# Sequence changes in a minibinder designed against a Methylomonas cohesin domain-containing protein

Target, a cohesin domain-containing protein from Methylomonas: MKFVAKLLSALAFAGLMASSSASQAAIISFTPDNASVAAGDTIQIKLVGSDFSNGTYGGGLSVSWDASLLSLQSYDTSVFPGDLGLADVGVNTVVDNNAGTLSNLSVASFFDGAPNASFDIAVLTFKGLAAGTSALQASLGQFTSGFDNIWTDYNNDVISLQFVPSSLNVTAVPVPGAAWLFGSVLLGGLGAVRRQRA

Starting design, an 80-residue minibinder: MSAEERKRRIEEARKTLAELRQIVADKGGRFAHMVGNFFLIEDKIDGVEAQLSDPDVPDEKLDAQIAKLEAALAEIKRRL

The predicted pose of the binder on its target:
Amino acid sequence: MKFVAKLLSALAFAGLMASSSASQAAIISFTPDNASVAAGDTIQIKLVGSDFSNGTYGGGLSVSWDASLLSLQSYDTSVFPGDLGLADVGVNTVVDNNAGTLSNLSVASFFDGAPNASFDIAVLTFKGLAAGTSALQASLGQFTSGFDNIWTDYNNDVISLQFVPSSLNVTAVPVPGAAWLFGSVLLGGLGAVRRQRA
Amino acid sequence: MSAEERKRRIEEARKTLAELRQIVADKGGRFAHMVGNFFLIEDKIDGVEAQLSDPDVPDEKLDAQIAKLEAALAEIKRRL
């Protein structure tokens, strides 16, 4: 009874696994994943598309972070295959560093799209503000037209997207001069004072 | 850059931008599978036009934007 139930369950799971492996869901993710930056420094984080089996001509997305920990300094969409590199500024693209959002970032190919299954979408330059770990999350863009948030492949079919979240750890600023000075005074001064009292 | 030189550079950039906008309009039918993308491309062209029209854009940023515009048109012409 138990072994037959286990065998039937294993076959059902294998069937479901095989069916789900035929999915064509494309992935948008951050690279490097779970990175670190010192407070006061900047780091470049790429948005990357993968598993775009039938390519894409682009679309829109938004990004969010913890505004108390990170500030977006710039973004560059010219890395997207076939982008014109005209400007990083669209009329609908908004950076709000008080909210921690980049809204309606768009990428679009003029000629050939992104033909392979992996490609760069954009480079984001973040500045670390204060020590802590910020989530990084992406989602579809939402332009007023509604067409710019839809990613399509080379067949003009809408692409089902999965957004993989990441994080960015901001480390405390090293204070080499002040820390060394205070450490030297504390070790030397406190030690000398205690010995002199004896 | 002088105010006269800035004005001349903006006028030349507007001609380049107008040529680019016309190419996008003419090629939309030839790239019918990319119709949604032409809306996104026009949004960026409108962004460039807004920067050219803003008197508060510093000369350095204006020059960088004009260089990007000229490079984009040159790339299009190389491939057409």

The binder's second and third helices face a target site built mostly from loops, around a strand running from Ser106 to Ala108. The target offers aromatic side chains at Tyr57, Phe110, Phe111 and Phe143, aliphatic ones at Leu84 and Leu86, and acidic ones at Asp83, Asp112 and Asp148.

All structures and outcomes here come from prediction, and none is a laboratory measurement. Each trial changes binder residues in the best design so far, called the reference, and is compared with it.

## Trial 1: Leu40Ala, Lys68Ile, Arg79Leu

With Leu40Ala, Lys68Ile and Arg79Leu, predicted affinity is much lower. In the reference, Leu40 of helix 2 lies against target Gly59, Ser106, Ala108, Phe143 and Asp148. On helix 3, Lys68 grazes the loop around target Leu86, while Arg79 rests on Phe111 and forms a salt bridge with Asp112. The variant has no reliable pose. Alanine fills less space and leucine cannot pair with an acid, so either loss could contribute. The starting design remains the reference.

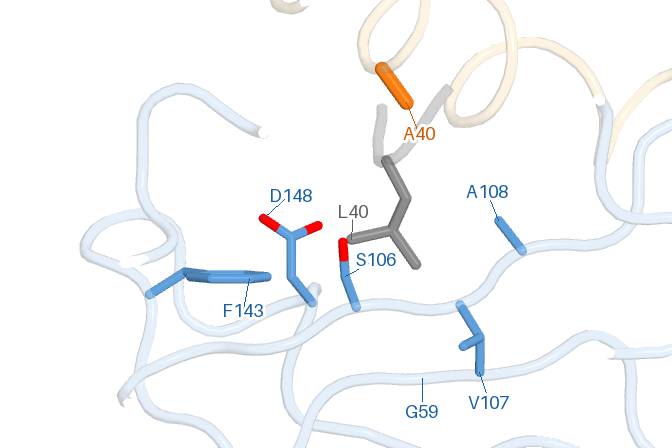
Leu40Ala on the reference pose near Ser106, Ala108 and Phe143, with the old side chain gray, the new one orange and target residues blue. Throughout, dashed lines are the polar contacts of just the one model drawn; the discussion ignores those that don't recur across predictions.

## Trial 2: Phe39Lys, Leu69Gln

Phe39Lys with Leu69Gln is predicted to be deleterious, and neither is kept. Phe39 lies against target Ser145 and Asp148, and Leu69 only brushes Leu86. A lysine might pair with Asp148, but the complex is too uncertain to show this. Both changes remove hydrophobic side chains, which may weaken the interface or the binder's own packing.

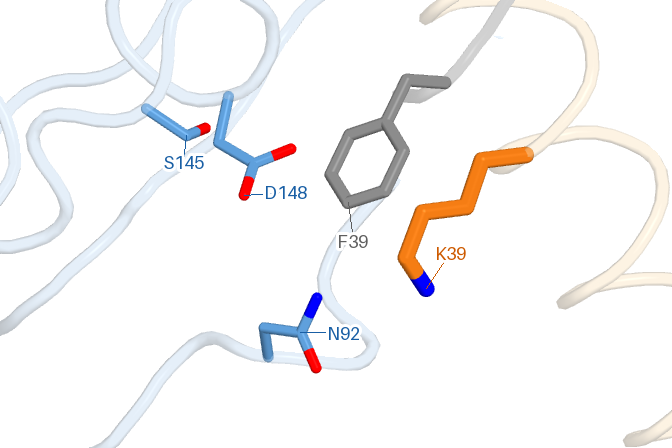
Phe39Lys with target Asn92, Ser145 and Asp148.

## Trial 3: Phe39Ser, Leu40Lys, Lys44Glu

Phe39Ser, Leu40Lys and Lys44Glu leave predicted affinity about the same. The binder shifts, and Ser39 makes no lasting contact. Lys40 hydrogen bonds to the target's Val107 backbone and lies against Asp148. Lys44 had a salt bridge with target Asp83, hydrogen bonds to Thr77 and the Ser106 backbone, and contact with Leu86. Glu44 instead meets Val89 and the Val91 backbone. The new contacts apparently offset the lost ones, and the reference stands.

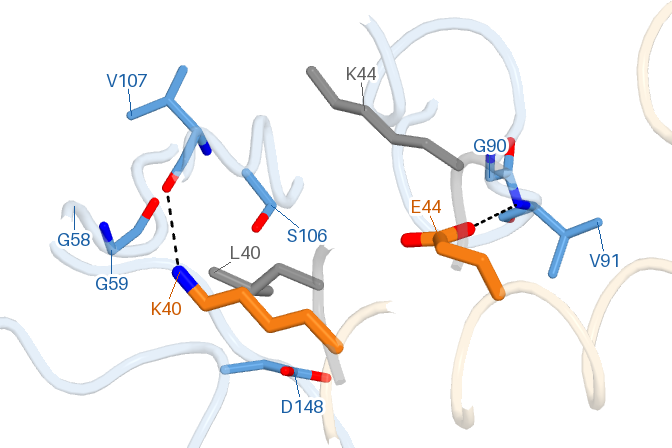
Leu40Lys and Lys44Glu with target Gly90, Val91, Val107 and Asp148.

## Trial 4: Gly36Asn, Lys44Trp, Arg79Ile

The combination of Gly36Asn, Lys44Trp and Arg79Ile is predicted to be very harmful and is discarded. Gly36 hardly reaches target Asp148, but the other changes remove the salt bridges to Asp83 and Asp112. No dependable pose results. Since glutamate is tolerated at position 44 in trial 3, tryptophan's bulk or the loss of Arg79 seems a likelier cause than losing the lysine's charge.

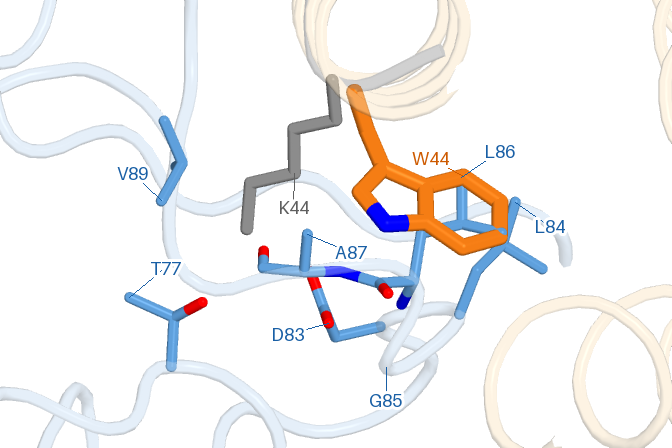
Lys44Trp on the reference pose near target Thr77, Asp83 and Leu86.

## Trial 5: Gln65Ile, Ile76Leu

Gln65Ile and Ile76Leu give a lower predicted affinity, so the reference is unchanged. Gln65 sits at the margin near target Leu86, while Ile76 nestles against Leu84, Phe110 and Phe111. Leucine keeps the hydrophobic character but branches differently, which could matter in this patch. The variant cannot be placed reliably, so the cause stays open.

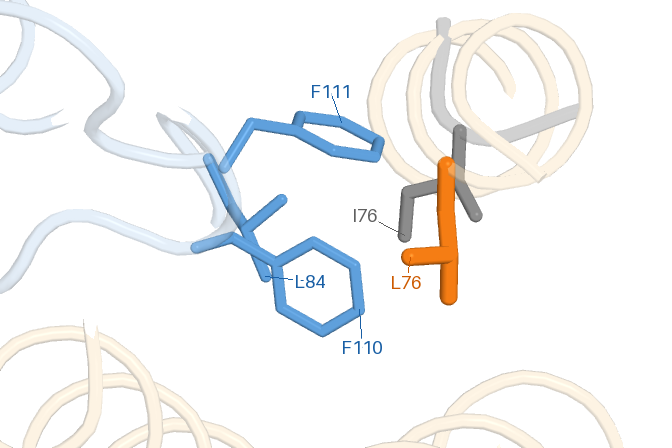
Ile76Leu on the reference pose near target Leu84, Phe110 and Phe111.

## Trial 6: Phe38Gln, Arg79Phe

Together, Phe38Gln and Arg79Phe are predicted to be harmful and are dropped. Glutamine removes the ring that rests on target Phe110. Phenylalanine at position 79 could in principle stack on Phe111, but it gives up the charge pairing with Asp112. The pose is too uncertain to show any compensating contact.

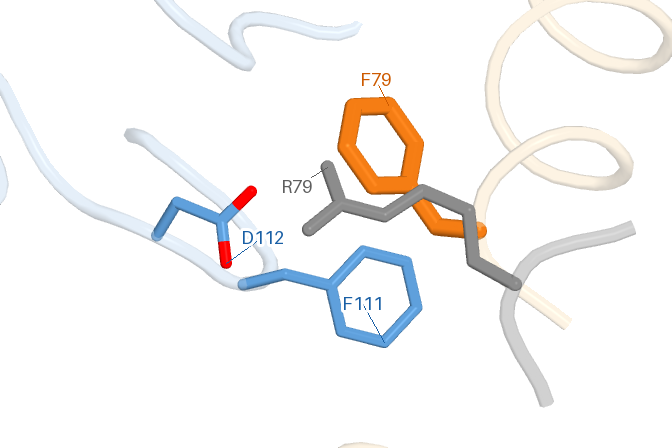
Arg79Phe with target Phe111 and Asp112.

## Trial 7: Met34Gln, Lys44Tyr, Arg79Val

For Met34Gln, Lys44Tyr and Arg79Val, predicted affinity is far lower. Met34 covers target Tyr57 in the reference, and glutamine is a more polar partner for that ring. As in trial 4, an aromatic residue at position 44 accompanies the loss of Arg79, and the binder finds no settled position. The shared features may explain the shared result. None of the changes is retained.

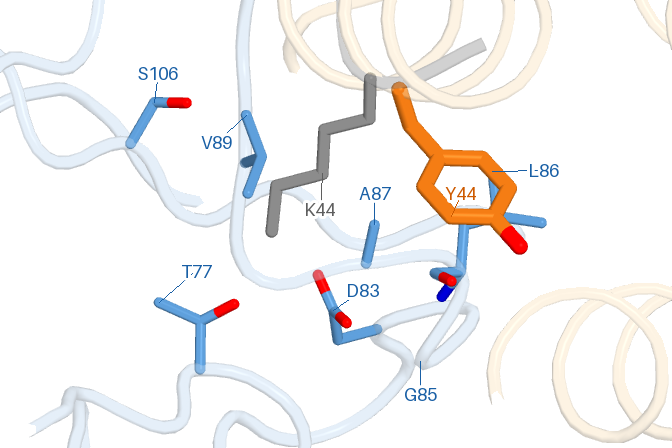
Lys44Tyr on the reference pose near target Thr77, Asp83, Leu86 and Ser106.

## Trial 8: Asn37Val, Arg79Thr

Asn37Val plus Arg79Thr is predicted to be strongly deleterious and is set aside. Asn37 touches target Tyr57 and Ala108 and hydrogen bonds to the Ser109 backbone. Valine's side chain cannot make that bond, and threonine is short and uncharged where arginine reached Asp112. Either loss may underlie the poorly defined complex.

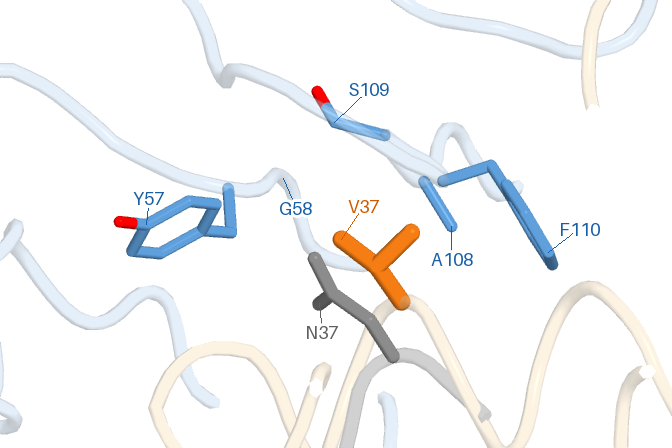
Asn37Val on the reference pose near target Tyr57, Ala108 and Ser109.

## Trial 9: Lys44Glu, Lys68Asp, Glu75Asp

Lys44Glu, Lys68Asp and Glu75Asp are predicted to be neutral as a set. The binder shifts much as in trial 3. Glu44 leaves target Asp83 behind, lying against Val89 and Val91 and hydrogen bonding to the backbone of Gly90 and Val91. Asp68 remains peripheral, and Asp75 meets Leu84 where Glu75 only skimmed Phe111. The loop seems able to accommodate either charge at position 44. With no gain, the reference stays.

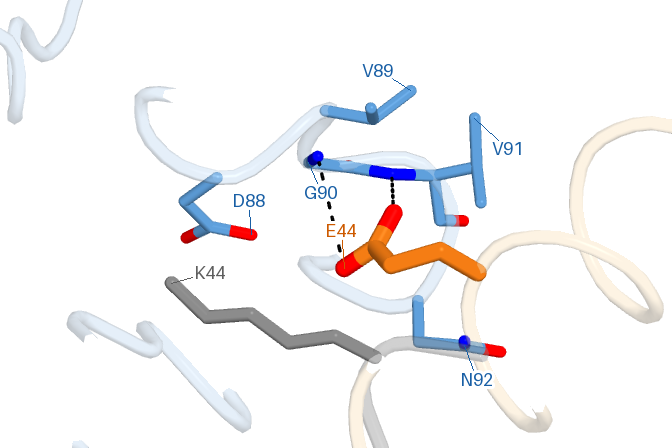
Lys44Glu with target Val89, Gly90 and Val91, the old binder overlaid on the new pose.

## Trial 10: Ile45Arg

Ile45Arg alone is predicted to be harmful and is not adopted. Ile45 makes only glancing contact with target Leu86, so lost contacts hardly explain the result, and the variant's pose is unreliable. A long, charged side chain may suit this hydrophobic spot poorly or disturb packing between the binder's helices.

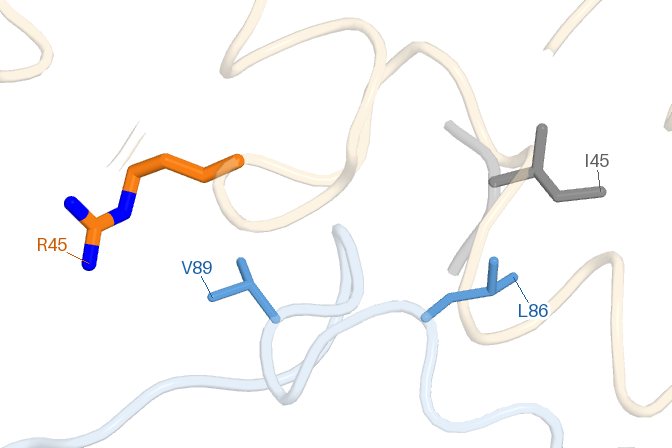
Ile45Arg on the reference pose near target Leu86 and Val89.

## Trial 11: Asn37Phe, Glu75Phe

When Asn37Phe is paired with Glu75Phe, predicted affinity is sharply lower. Both positions are near target aromatic rings, Tyr57 and Phe111 respectively, yet no convincing complex forms. Like valine, phenylalanine at position 37 has no polar group for the target backbone, and it may also crowd the site. Both changes are discarded.

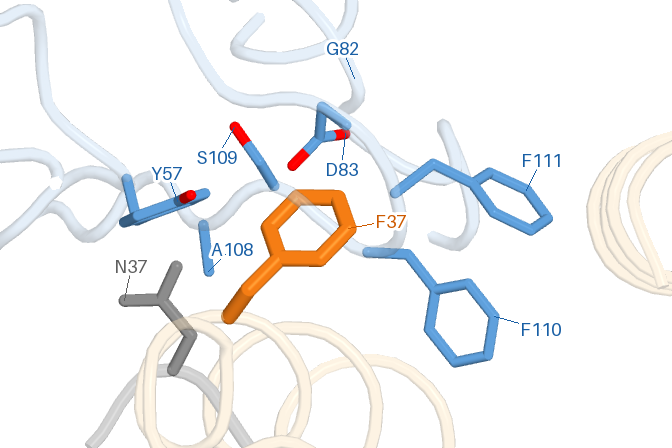
Asn37Phe on the reference pose near target Tyr57, Ser109 and Phe110.

## Trial 12: Leu40Asn

Leu40Asn alone is predicted to be beneficial. Asparagine gives up most of leucine's packing, keeps contact with target Ser106 and adds a hydrogen bond to Asn149. Binder Phe39 now reaches Phe143 and Lys68 meets Gly85, although Phe38 leaves Phe110 and Lys44 loses its bond to Ser106. The new polar bond and the adjusted packing may outweigh those losses. This variant becomes the reference.

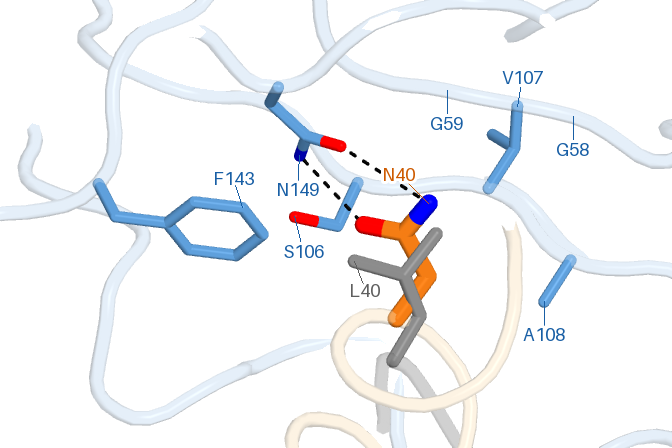
Leu40Asn with target Ser106, Phe143 and Asn149.

## Trial 13: Asp46Asn, Ile76Met

With Asp46Asn and Ile76Met added, predicted affinity is higher. Asp46 touched target Val91, whereas Asn46 has no steady partner. Met76 keeps Phe110 and Phe111 but releases Leu84. The pose shifts, bringing binder Met34 onto Phe111 and Asn37 and Phe38 onto Phe110, while Asn40 loses its bond to Asn149. Flexible methionine may help the helices settle around the two rings, though the changes are not tested separately. Both enter the reference.

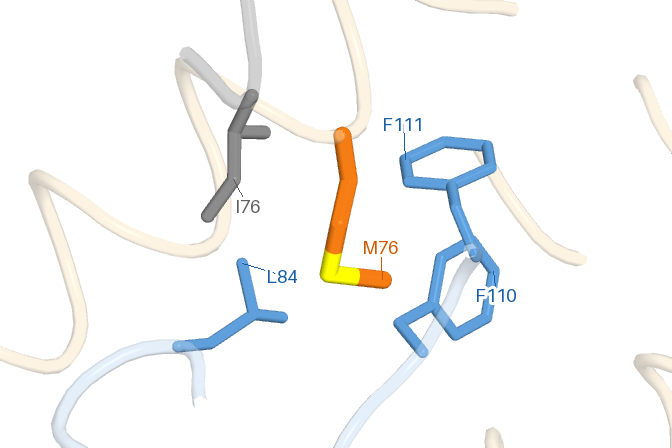
Ile76Met with target Leu84, Phe110 and Phe111.

## Trial 14: Gly36Asp, Asn37Glu, Asn40Phe

Gly36Asp, Asn37Glu and Asn40Phe together are predicted to be very helpful. By now Asn40 only skirts target Tyr57 and Gly58. In another shift of the pose, Phe40 packs against Leu86, Phe110 and the strand from Ser106 to Ala108. Asp36 hydrogen bonds to Thr152, which glycine scarcely reached. Glu37 keeps contact with Phe110 but loses Tyr57 and the bond to Ser109, while binder His33 bonds to the Phe110 backbone. Burial of the new ring is a plausible contributor, but no variant isolates it. All three changes pass into the reference.

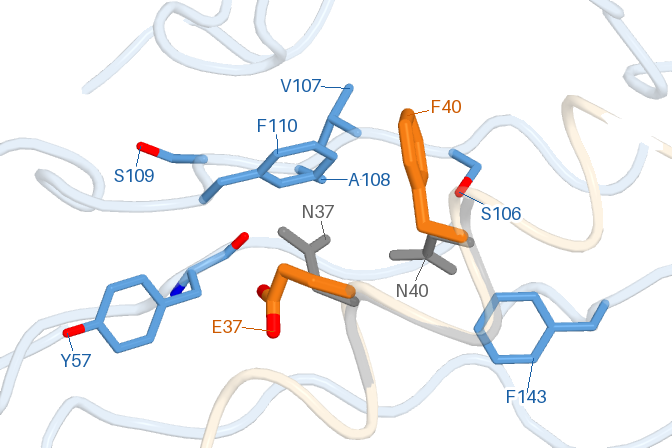
Asn40Phe and Asn37Glu with target Ser106, Val107, Ala108 and Phe110, the old binder overlaid on the new pose.

## Trial 15: Ala32Gly, Glu37Asp, Ile41Glu

After Ala32Gly, Glu37Asp and Ile41Glu, predicted affinity is much lower, and no trustworthy pose remains. Ala32 is marginal, near target Asn156, but Glu37 and Ile41 both lie on Phe110. Aspartate shortens one of these side chains, and glutamate puts a charge in place of the hydrophobic one. Both probably suit the ring poorly, and glycine may loosen the helix. The reference is retained.

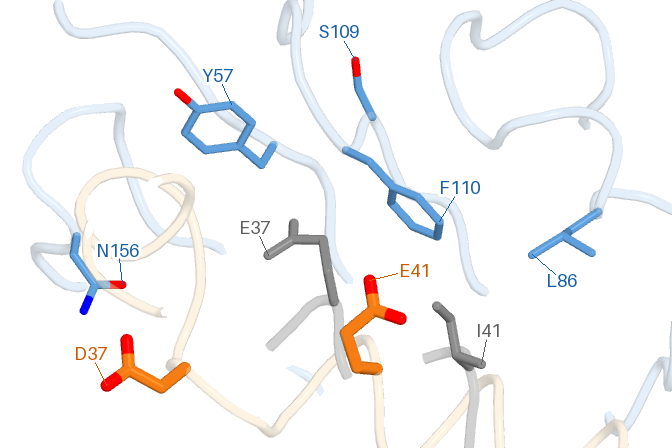
Glu37Asp and Ile41Glu on the reference pose near target Leu86, Ser109 and Phe110.

## Trial 16: Glu37Gln, Gln65Met

The pair Glu37Gln and Gln65Met is predicted to be strongly deleterious and is rejected. Gln37 stays on target Phe110 and even adds hydrogen bonds to the backbone of Tyr57 and Ser109. Met65 keeps contact with Val89 but loses the bond Gln65 made to the Gly90 backbone. Elsewhere, binder Phe39 leaves Phe143 and Asp43 loses packing and a backbone bond at Thr144. These losses may outweigh the local gains, though they do not fully explain so large a drop.

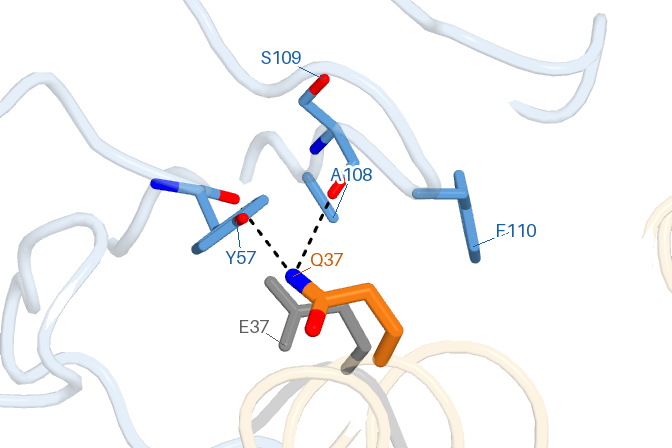
Glu37Gln with target Tyr57, Ser109 and Phe110.

## The final design

The best design comes from trial 14 and carries Gly36Asp, Asn37Glu, Leu40Phe, Asp46Asn and Ile76Met. Its interface is modelled with confidence, and its predicted affinity is much higher than that of the starting design.

Final sequence: MSAEERKRRIEEARKTLAELRQIVADKGGRFAHMVDEFFFIEDKINGVEAQLSDPDVPDEKLDAQIAKLEAALAEMKRRL

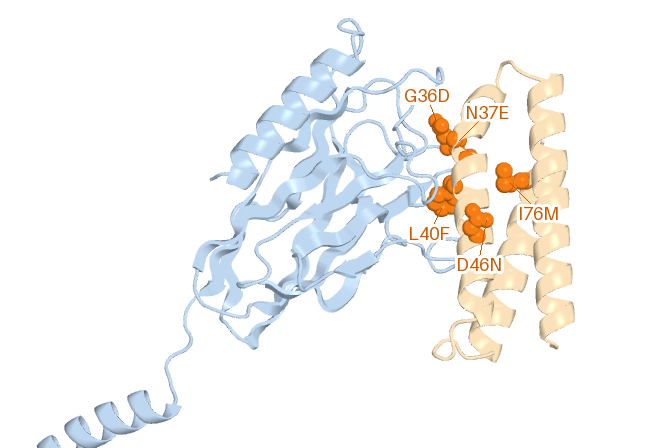
The final complex, with the target pale blue, the binder pale orange and side chains that differ from the start as orange spheres.

## What this target wants from a binder

The predictions favor hydrophobic cover for target Leu84, Leu86, Phe110 and Phe111. Binder Phe40 lies at the center, across the target's strand, supported by Ile41, Met34, Ala72 and Met76. Phe39 covers target Phe143, and His33 rests on Tyr57. Position 40 is not strictly hydrophobic, since asparagine improves on leucine in the earlier pose.

Around this core, the predictions favor polar side chains that engage the target's loops. Binder Asp36 bonds to Thr152, Asp43 to Thr144, Lys44 to the backbone of Leu86, Ala87 and Val89, and Gln65 to that of Gly90, while Lys68 pairs with Asp88. Glu37 and Arg79 lay long side chains against Phe110 and Phe111. Every variant that replaces Arg79 fares worse, although each carries other changes and the final design lacks its salt bridge.

Arginine at position 45 is disfavored on its own. Aromatic residues at 44, valine or phenylalanine at 37, glutamate at 41, and exchanging Glu37 for aspartate or glutamine are also best avoided, with the caveat that each is tested only in combination.